The target was a bacterial polymerase nucleotidyl transferase domain-containing protein.

Target sequence: MKSDEALERLRIHKAILARRFGVTRLALFGSTARDGAASDSDMDILVAFDGPANSKRYFGLQFYLEDLFGCPVDLVTEKALRNELRPYVEREAIYVW

Starting binder sequence: PSKKKKEKEQKKIDKMFKKMAEEVEKNFLSGKMSDAQIIQAVMDFFRKMGVPEKLIKKAEKKLKKAARLYTPEGFLEKVQLYLDLIRMLLAANV

In silico complex, binder last:
């Protein structure tokens, strides 16, 4: 899936993602952000929640997005990312909101 | 199967997962086990619990990636999330 198409679907579903899963910030990054057309890897999604992520919210969101995109999704929470990697992820991230 | 038998089986599963979650936290935070050793132990635990190998391999791949990308605390959190997910999946089948 191309990054432009993925971003459009995420924007359309923004209200649902915020309401159902408590998403406060969401971005596409990794190989999909750089070149979504040719990637064989999971779609990398950077996410922030409005509170602690429990299994229901975390995997509920992951499964929702996998169904939305029709491909595997890897959710990365912003707080979990190692500090030395953060500048590289933020540089390539395409934020939906 | 009676409600008591189903409830007893669910409590046994919950106890096993609680014990595993506590052992993972203790051994990882103390430095007794590396991230690779934690992943192996959790995957072996899932096999013991009868989890399909396809799901185990998916979880293993995700946790290995987390070990590379995340802080130790973030890695531990993701391990705990997977333990809780699998517990809930097994509970739905009891």
């Amino acid at each position: 899936m191309k990054s432009d198409e993925a971003l459009e679907r995420l924007r359309i579903h923004k209200a649902i993602l915020a309401r159902r899963f408590g998403v406060t910030r969401l971005a596409l990054f990794g190989s999909t952000a750089r070149d979504g057309a040719a990637s064989d890897s999971d779609m990398d999604i950077l996410v922030a929640f409005d509170g602690p992520a429990n299994s229901k919210r975390y995997f509920g969101l992951q499964f929702y997005l996998e169904d939305l995109f029709g491909c595997p999704v890897d959710l990365v929470t912003e707080k979990a990312l190692r500090n030395e990697l953060r500048p590289y992820v933020e540089r390539e991230a395409i934020y939906v909101w | 199967p009676s409600k008591k038998k189903k409830e007893k089986e669910q409590k046994k599963i919950d106890k096993m997962f609680k014990k595993m979650a506590e052992e993972v936290e203790k051994n990882f935070l103390s430095g007794k086990m590396s991230d690779a050793q934690i992943i192996q132990a959790v995957m072996d635990f899932f096999r013991k619990m009868g989890v399909p190998e396809k799901l185990i391999k998916k979880a293993e791949k995700k946790l290995k990636k987390a070990a590379r990308l995340y802080t130790p605390e973030g890695f531990l959190e993701k391990v705990q999330l997977y333990l809780d997910l699998i517990r809930m999946l097994l509970a739905a089948n009891v």

All structures and binding outcomes here were predicted by computer, not measured.

Trial 1 applied T71W/L81F to the starting binder, the first template, and the predicted effect was strongly negative. The binder's loop residue T71 had shared a backbone hydrogen bond with target A80, while its L81, on helix 4, lay against target N54, S55, Y58 and F59. The mutant could not be placed reliably, leaving the cause open.

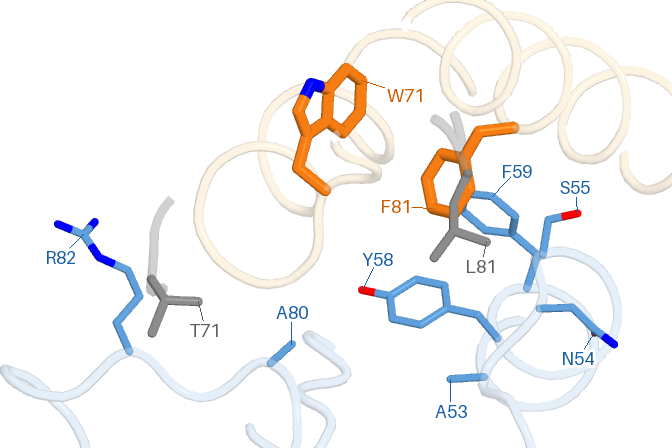
T71W/L81F is shown with old side chains in gray, new ones in orange, and target residues including Y58, F59 and A80 in blue. Throughout, dashed lines are the polar contacts of just the one model drawn; the description keeps to bonds found in a majority of the models.

In trial 2, L69I/Y70K brought a large predicted loss. Binder L69, ending helix 3, had touched target L85 and bonded to the R82 backbone. Binder Y70, in the loop, had rested on target V76 and A80 and hydrogen-bonded to the L75 backbone. Lysine may suit that largely nonpolar patch poorly, though no dependable complex emerged to show this.

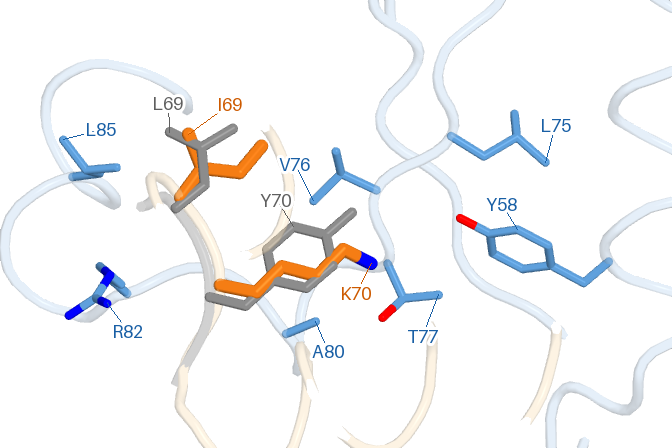
L69I/Y70K is shown near target L75, V76, A80, R82 and L85.

Trial 3, L81F/L85Q, left predicted binding about the same. Phenylalanine kept the old leucine's target neighbours and added A53, while glutamine, further along helix 4, still lay against target F59 and F63. Tolerance of L81F here suggested that T71W had been the trouble in trial 1.

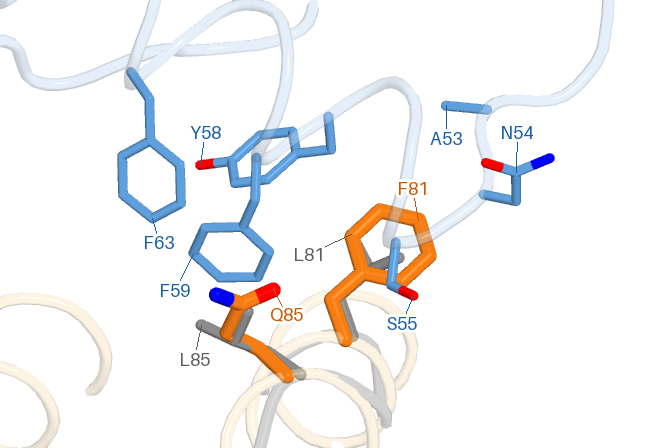
L81F/L85Q is shown beside target A53, Y58, F59 and F63.

T71W/Y82V gave a predicted loss in trial 4. In the template, binder T71 bonded to the target's A80 backbone, and binder Y82, on helix 4, met target F59. A bulky tryptophan might have disturbed the loop, or valine might have covered F59 poorly, but the mutant's placement was too uncertain to tell.

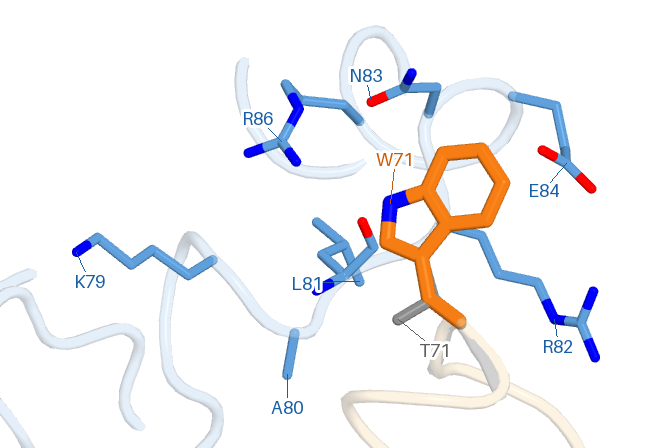
T71W is shown with target K79, A80, L81 and R82.

The predicted effect of Y70V/L85V, in trial 5, was neutral. Binder V70 lost tyrosine's contacts with target L75 and V76, but still touched A80 and bonded to R82 through its own backbone. Binder V85 reached target F59 but no longer F63. Smaller nonpolar side chains apparently sufficed at both sites.

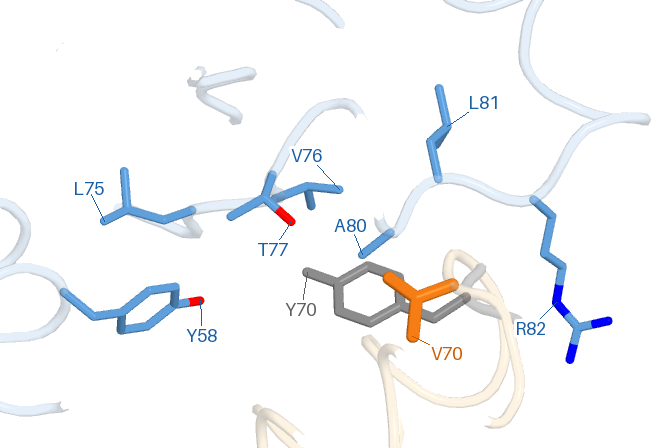
Y70V is shown near target L75, V76, A80 and R82.

Trial 6 introduced R68Y/L81K, with little predicted change. On helix 3, binder position 68 kept its backbone hydrogen bond to target R82, a bond needing no particular side chain. The new ring touched target L85, which binder L69 released. Binder K81 bonded to the target's A53 backbone and lay along S55, Y58 and F59, its hydrocarbon stem probably standing in for leucine.

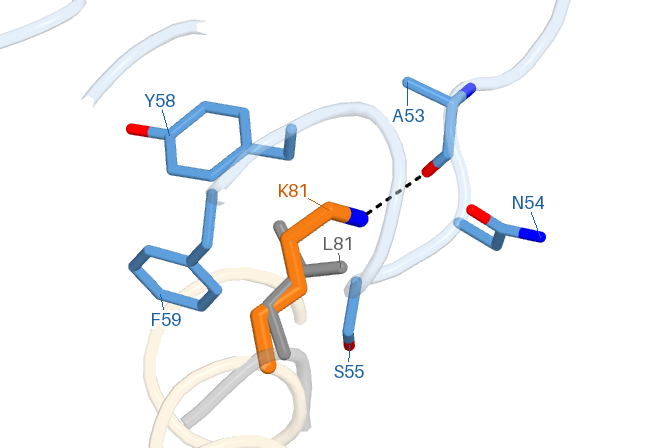
L81K is shown beside target A53, S55, Y58 and F59.

A large predicted loss followed G74D/D84L, both on helix 4, in trial 7. Binder G74 had only grazed target A80, whereas binder D84 had hydrogen-bonded to target S55. Leucine's side chain cannot make that bond, and aspartate adds bulk and charge where glycine had neither. Without a trustworthy complex, either explanation remained possible.

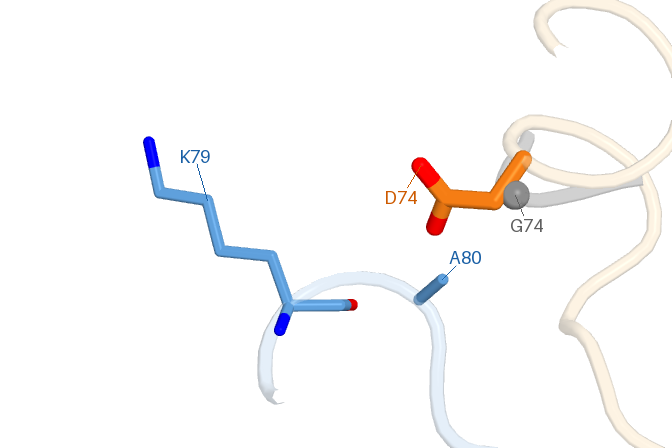
G74D is shown near target K79 and A80.

Trial 8, K78M/L81H, produced a predicted gain and became the template. On helix 4, binder K78 had formed a salt bridge with target D74 and a hydrogen bond with Y58; methionine simply leaned on Y58. Binder H81 occupied leucine's place against target N54, S55, Y58 and F59, and binder Y70 moved its hydrogen bond from the backbone of target L75 to that of T77. These contacts did not clearly explain the gain.

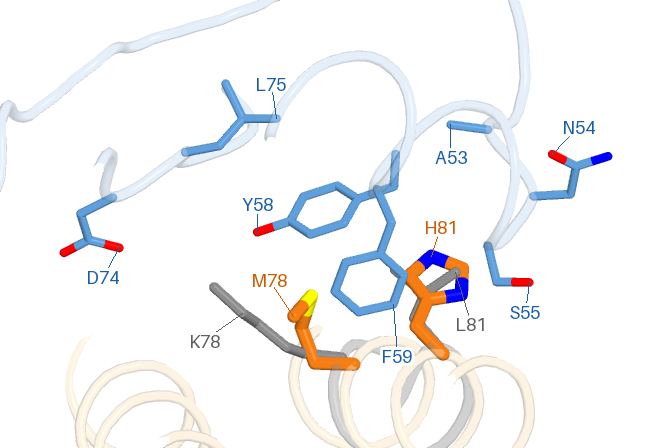
K78M/L81H is shown with target N54, S55, Y58, F59 and D74.

With A67W/M88Y, in trial 9, the prediction hardly moved. Binder position 67, on helix 3, still bonded to target R82 through its backbone, and tryptophan added no contact. On helix 4, binder M88 had touched target K56, while tyrosine found no lasting partner, so that contact seemed dispensable.

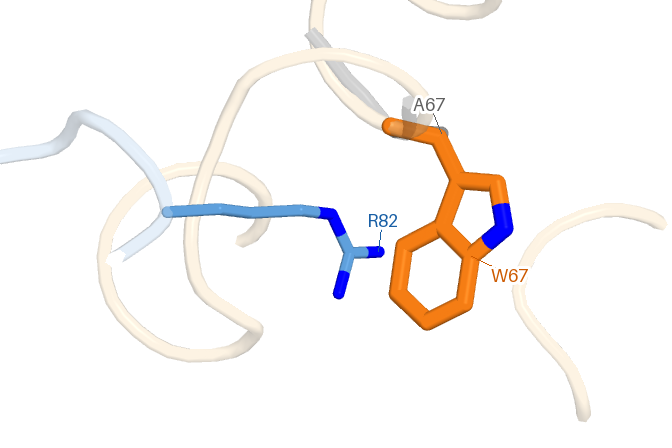
A67W is shown beside target R82.

Trial 10 combined K62R/Y70L, and the positive predicted effect made this the new template. On helix 3, binder K62 had formed salt bridges with target D42 and D74. Arginine bridged D42 and E66 instead, still touched D74, kept a bond to the V73 backbone and added one to Q62. Binder K58 also paired with target E66. Binder L70 retained target A80 and R82 but gave up V76 and T77. Arginine's broad charged tip plausibly suited this acidic patch, although neither mutation was tested alone.

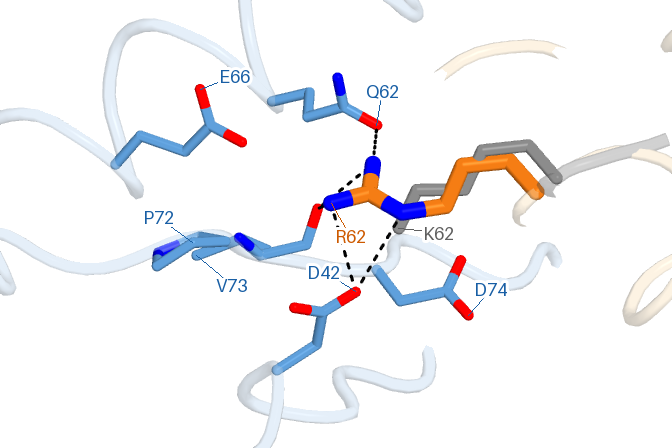
K62R is shown among target D42, Q62, E66, V73 and D74.

For R62Y/D84F, in trial 11, the predicted effect was strongly negative. Binder Y62 hydrogen-bonded to target Y58 and the L75 backbone, but the salt bridges to D42 and E66 disappeared. Binder F84 touched target K56 as well as S55. The new contacts probably could not repay the lost charge pairing, and phenylalanine may also have been ill suited to its polar neighbours.

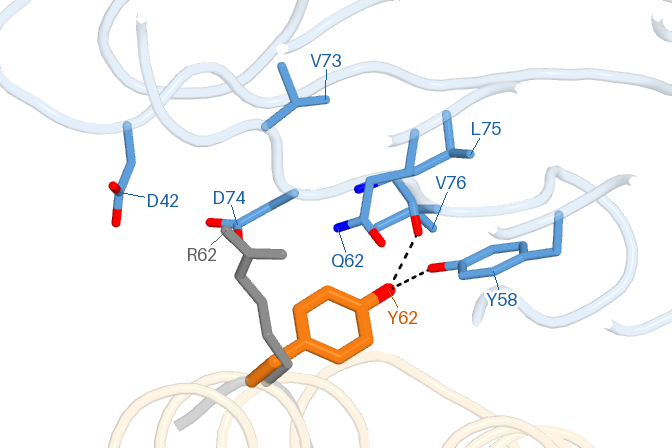
R62Y is shown with target D42, Y58, D74 and L75.

In trial 12, D14S/M78K yielded a predicted gain, and both mutations entered the template. Binder position 14, on helix 1, had no persistent target contact before or after. Where methionine had only touched target Y58, the restored lysine hydrogen-bonded to Y58 and the L75 backbone and paired with D74. Binder H81 gained a bond to target S55, though some contacts lapsed, including binder K58's bridge to target E66. Lysine's polar network was the likelier source of the gain.

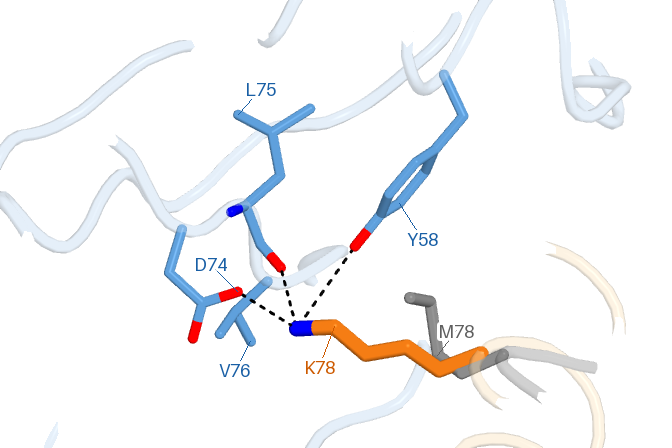
M78K is shown beside target Y58, D74 and L75.

Trial 13, R62Q/K78D, led to a large predicted loss. Binder Q62 hydrogen-bonded to target V73 and D74 but could not keep the salt bridges to D42 and E66. Binder D78 lost lysine's network and scarcely reached target Y58. Removing two positive charges and adding a negative one near an acidic surface probably outweighed the new salt bridges from binder K58 and K61.

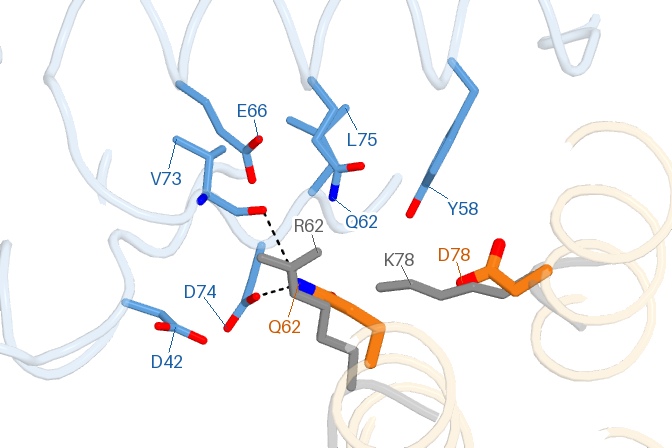
R62Q/K78D is shown with target D42, Y58, E66, V73 and D74.

K65N/D84H had a negative predicted effect in trial 14. Binder K65, on helix 3, had bridged target D44 and D74, which the shorter, neutral asparagine hardly reached. Binder H84 stayed against target S55 without aspartate's hydrogen bond. Either missing polar interaction could have mattered.

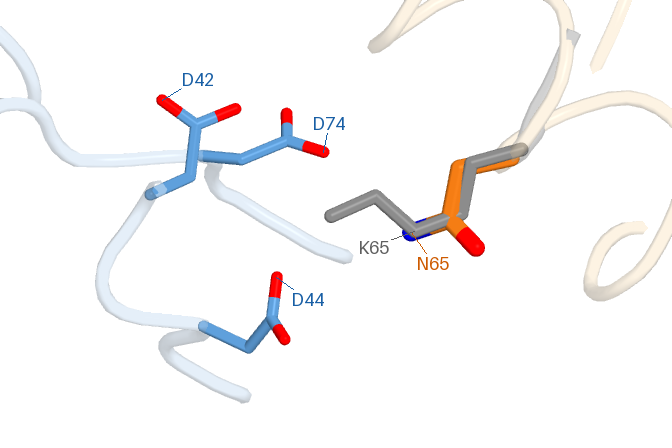
K65N is shown near target D42, D44 and D74.

Trial 15 paired Y82F/L85R, and the predicted loss was large. Binder F82 still met target F59, and binder R85 still met F59 and F63, so the contacts offered no explanation. Since glutamine and valine had been tolerated at position 85, arginine's charge or length may have been unwelcome on this aromatic patch.

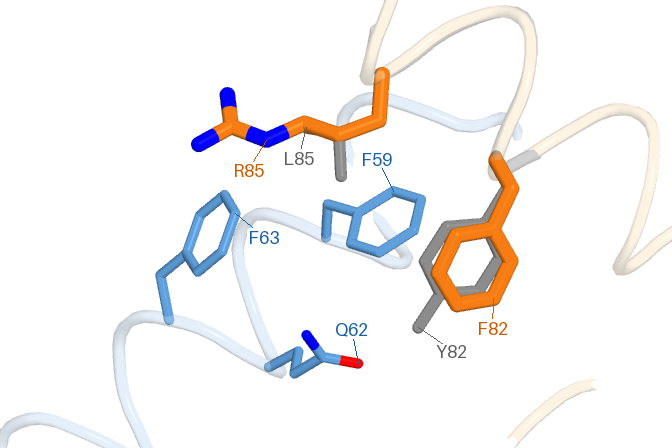
Y82F/L85R is shown beside target F59, Q62 and F63.

In trial 16, E77Q/Y82F registered a predicted loss. Binder position 77, on helix 4, only brushed target A53 in either form, and binder F82 stayed on target F59. Again the contacts gave no reason, but a second loss involving Y82F hinted that the tyrosine hydroxyl was useful.

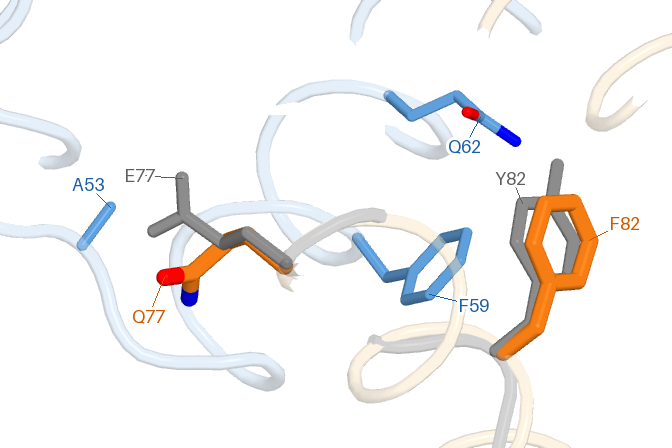
E77Q/Y82F is shown with target A53, F59 and Q62.

The predicted effect of L70R/Q80S, in trial 17, was strongly negative. Binder R70 gained hydrogen bonds to target Y58 and the L75 backbone but lost leucine's contact with target L81. Binder position 80, on helix 4, remained at the fringe of target S55. As with lysine in trial 2, a positive charge seemed a poor match for the nonpolar surroundings of position 70, even with extra hydrogen bonds.

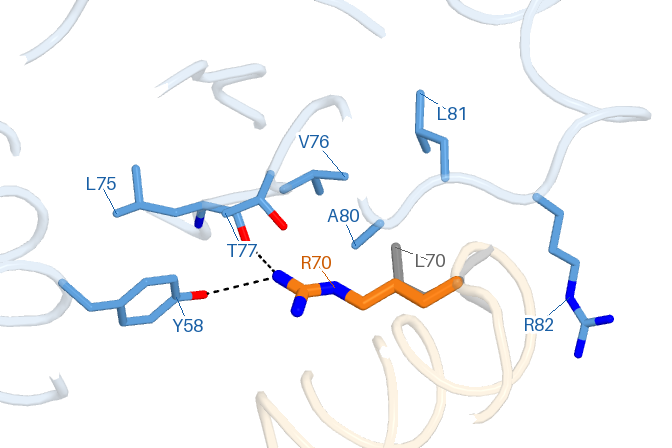
L70R is shown near target Y58, L75, A80, L81 and R82.

Trial 18, L70Y/H81L, made no appreciable predicted difference, and the template stood. Binder Y70 kept leucine's contacts and added target V76 and the T77 backbone. Binder L81 covered the same surface as histidine without its hydrogen bond to target S55. Either both starting residues served equally well here, or their effects cancelled.

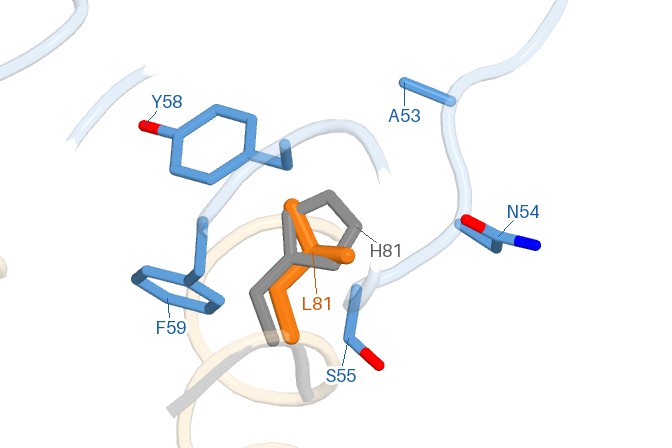
H81L is shown beside target N54, S55, Y58 and F59.

The best design was therefore the template from trial 12, a large predicted gain over the start, with a confidently modelled interface. It carried D14S/K62R/Y70L/L81H, position 78 having returned to lysine.

Final binder sequence: PSKKKKEKEQKKISKMFKKMAEEVEKNFLSGKMSDAQIIQAVMDFFRKMGVPEKLIKKAEKRLKKAARLLTPEGFLEKVQHYLDLIRMLLAANV

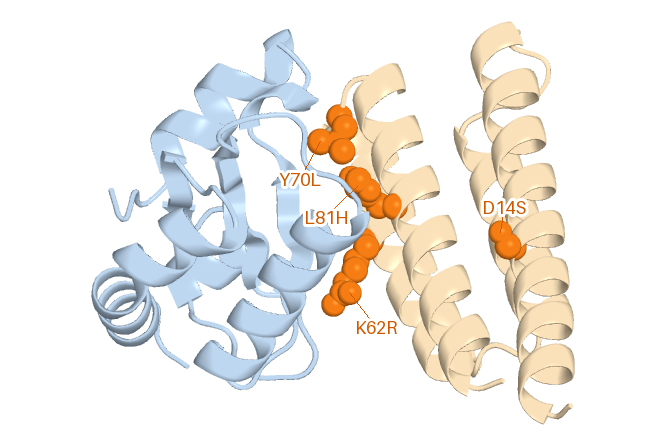
The whole final complex is shown with the target in pale blue, the binder in pale orange, and side chains that differ from the start as orange spheres.

Above all, the predictions favored long, positively charged binder side chains facing the target's acidic patch: R62 toward D42 and E66, K65 toward D44 and D74, and K78 toward D74. Methionine was workable at 78, but designs with aspartate there, or neutral residues at 62 or 65, fared worse. Binder residues 67 to 71 held target A80 and R82 mainly through their backbone. In that stretch the predictions favored an uncharged, hydrophobic residue at 70 (leucine, tyrosine or valine), and disfavored lysine or arginine at 70 and tryptophan at 71.

Along the target's aromatic face of Y58, F59 and F63, the predictions accepted varied side chains at binder position 81, favored tyrosine at 82, and allowed leucine, valine or glutamine at 85 but disfavored arginine. They also favored keeping binder D84 beside target S55 over leucine, phenylalanine or histidine. Because mutations always came in pairs, each of these single-position preferences remained an inference.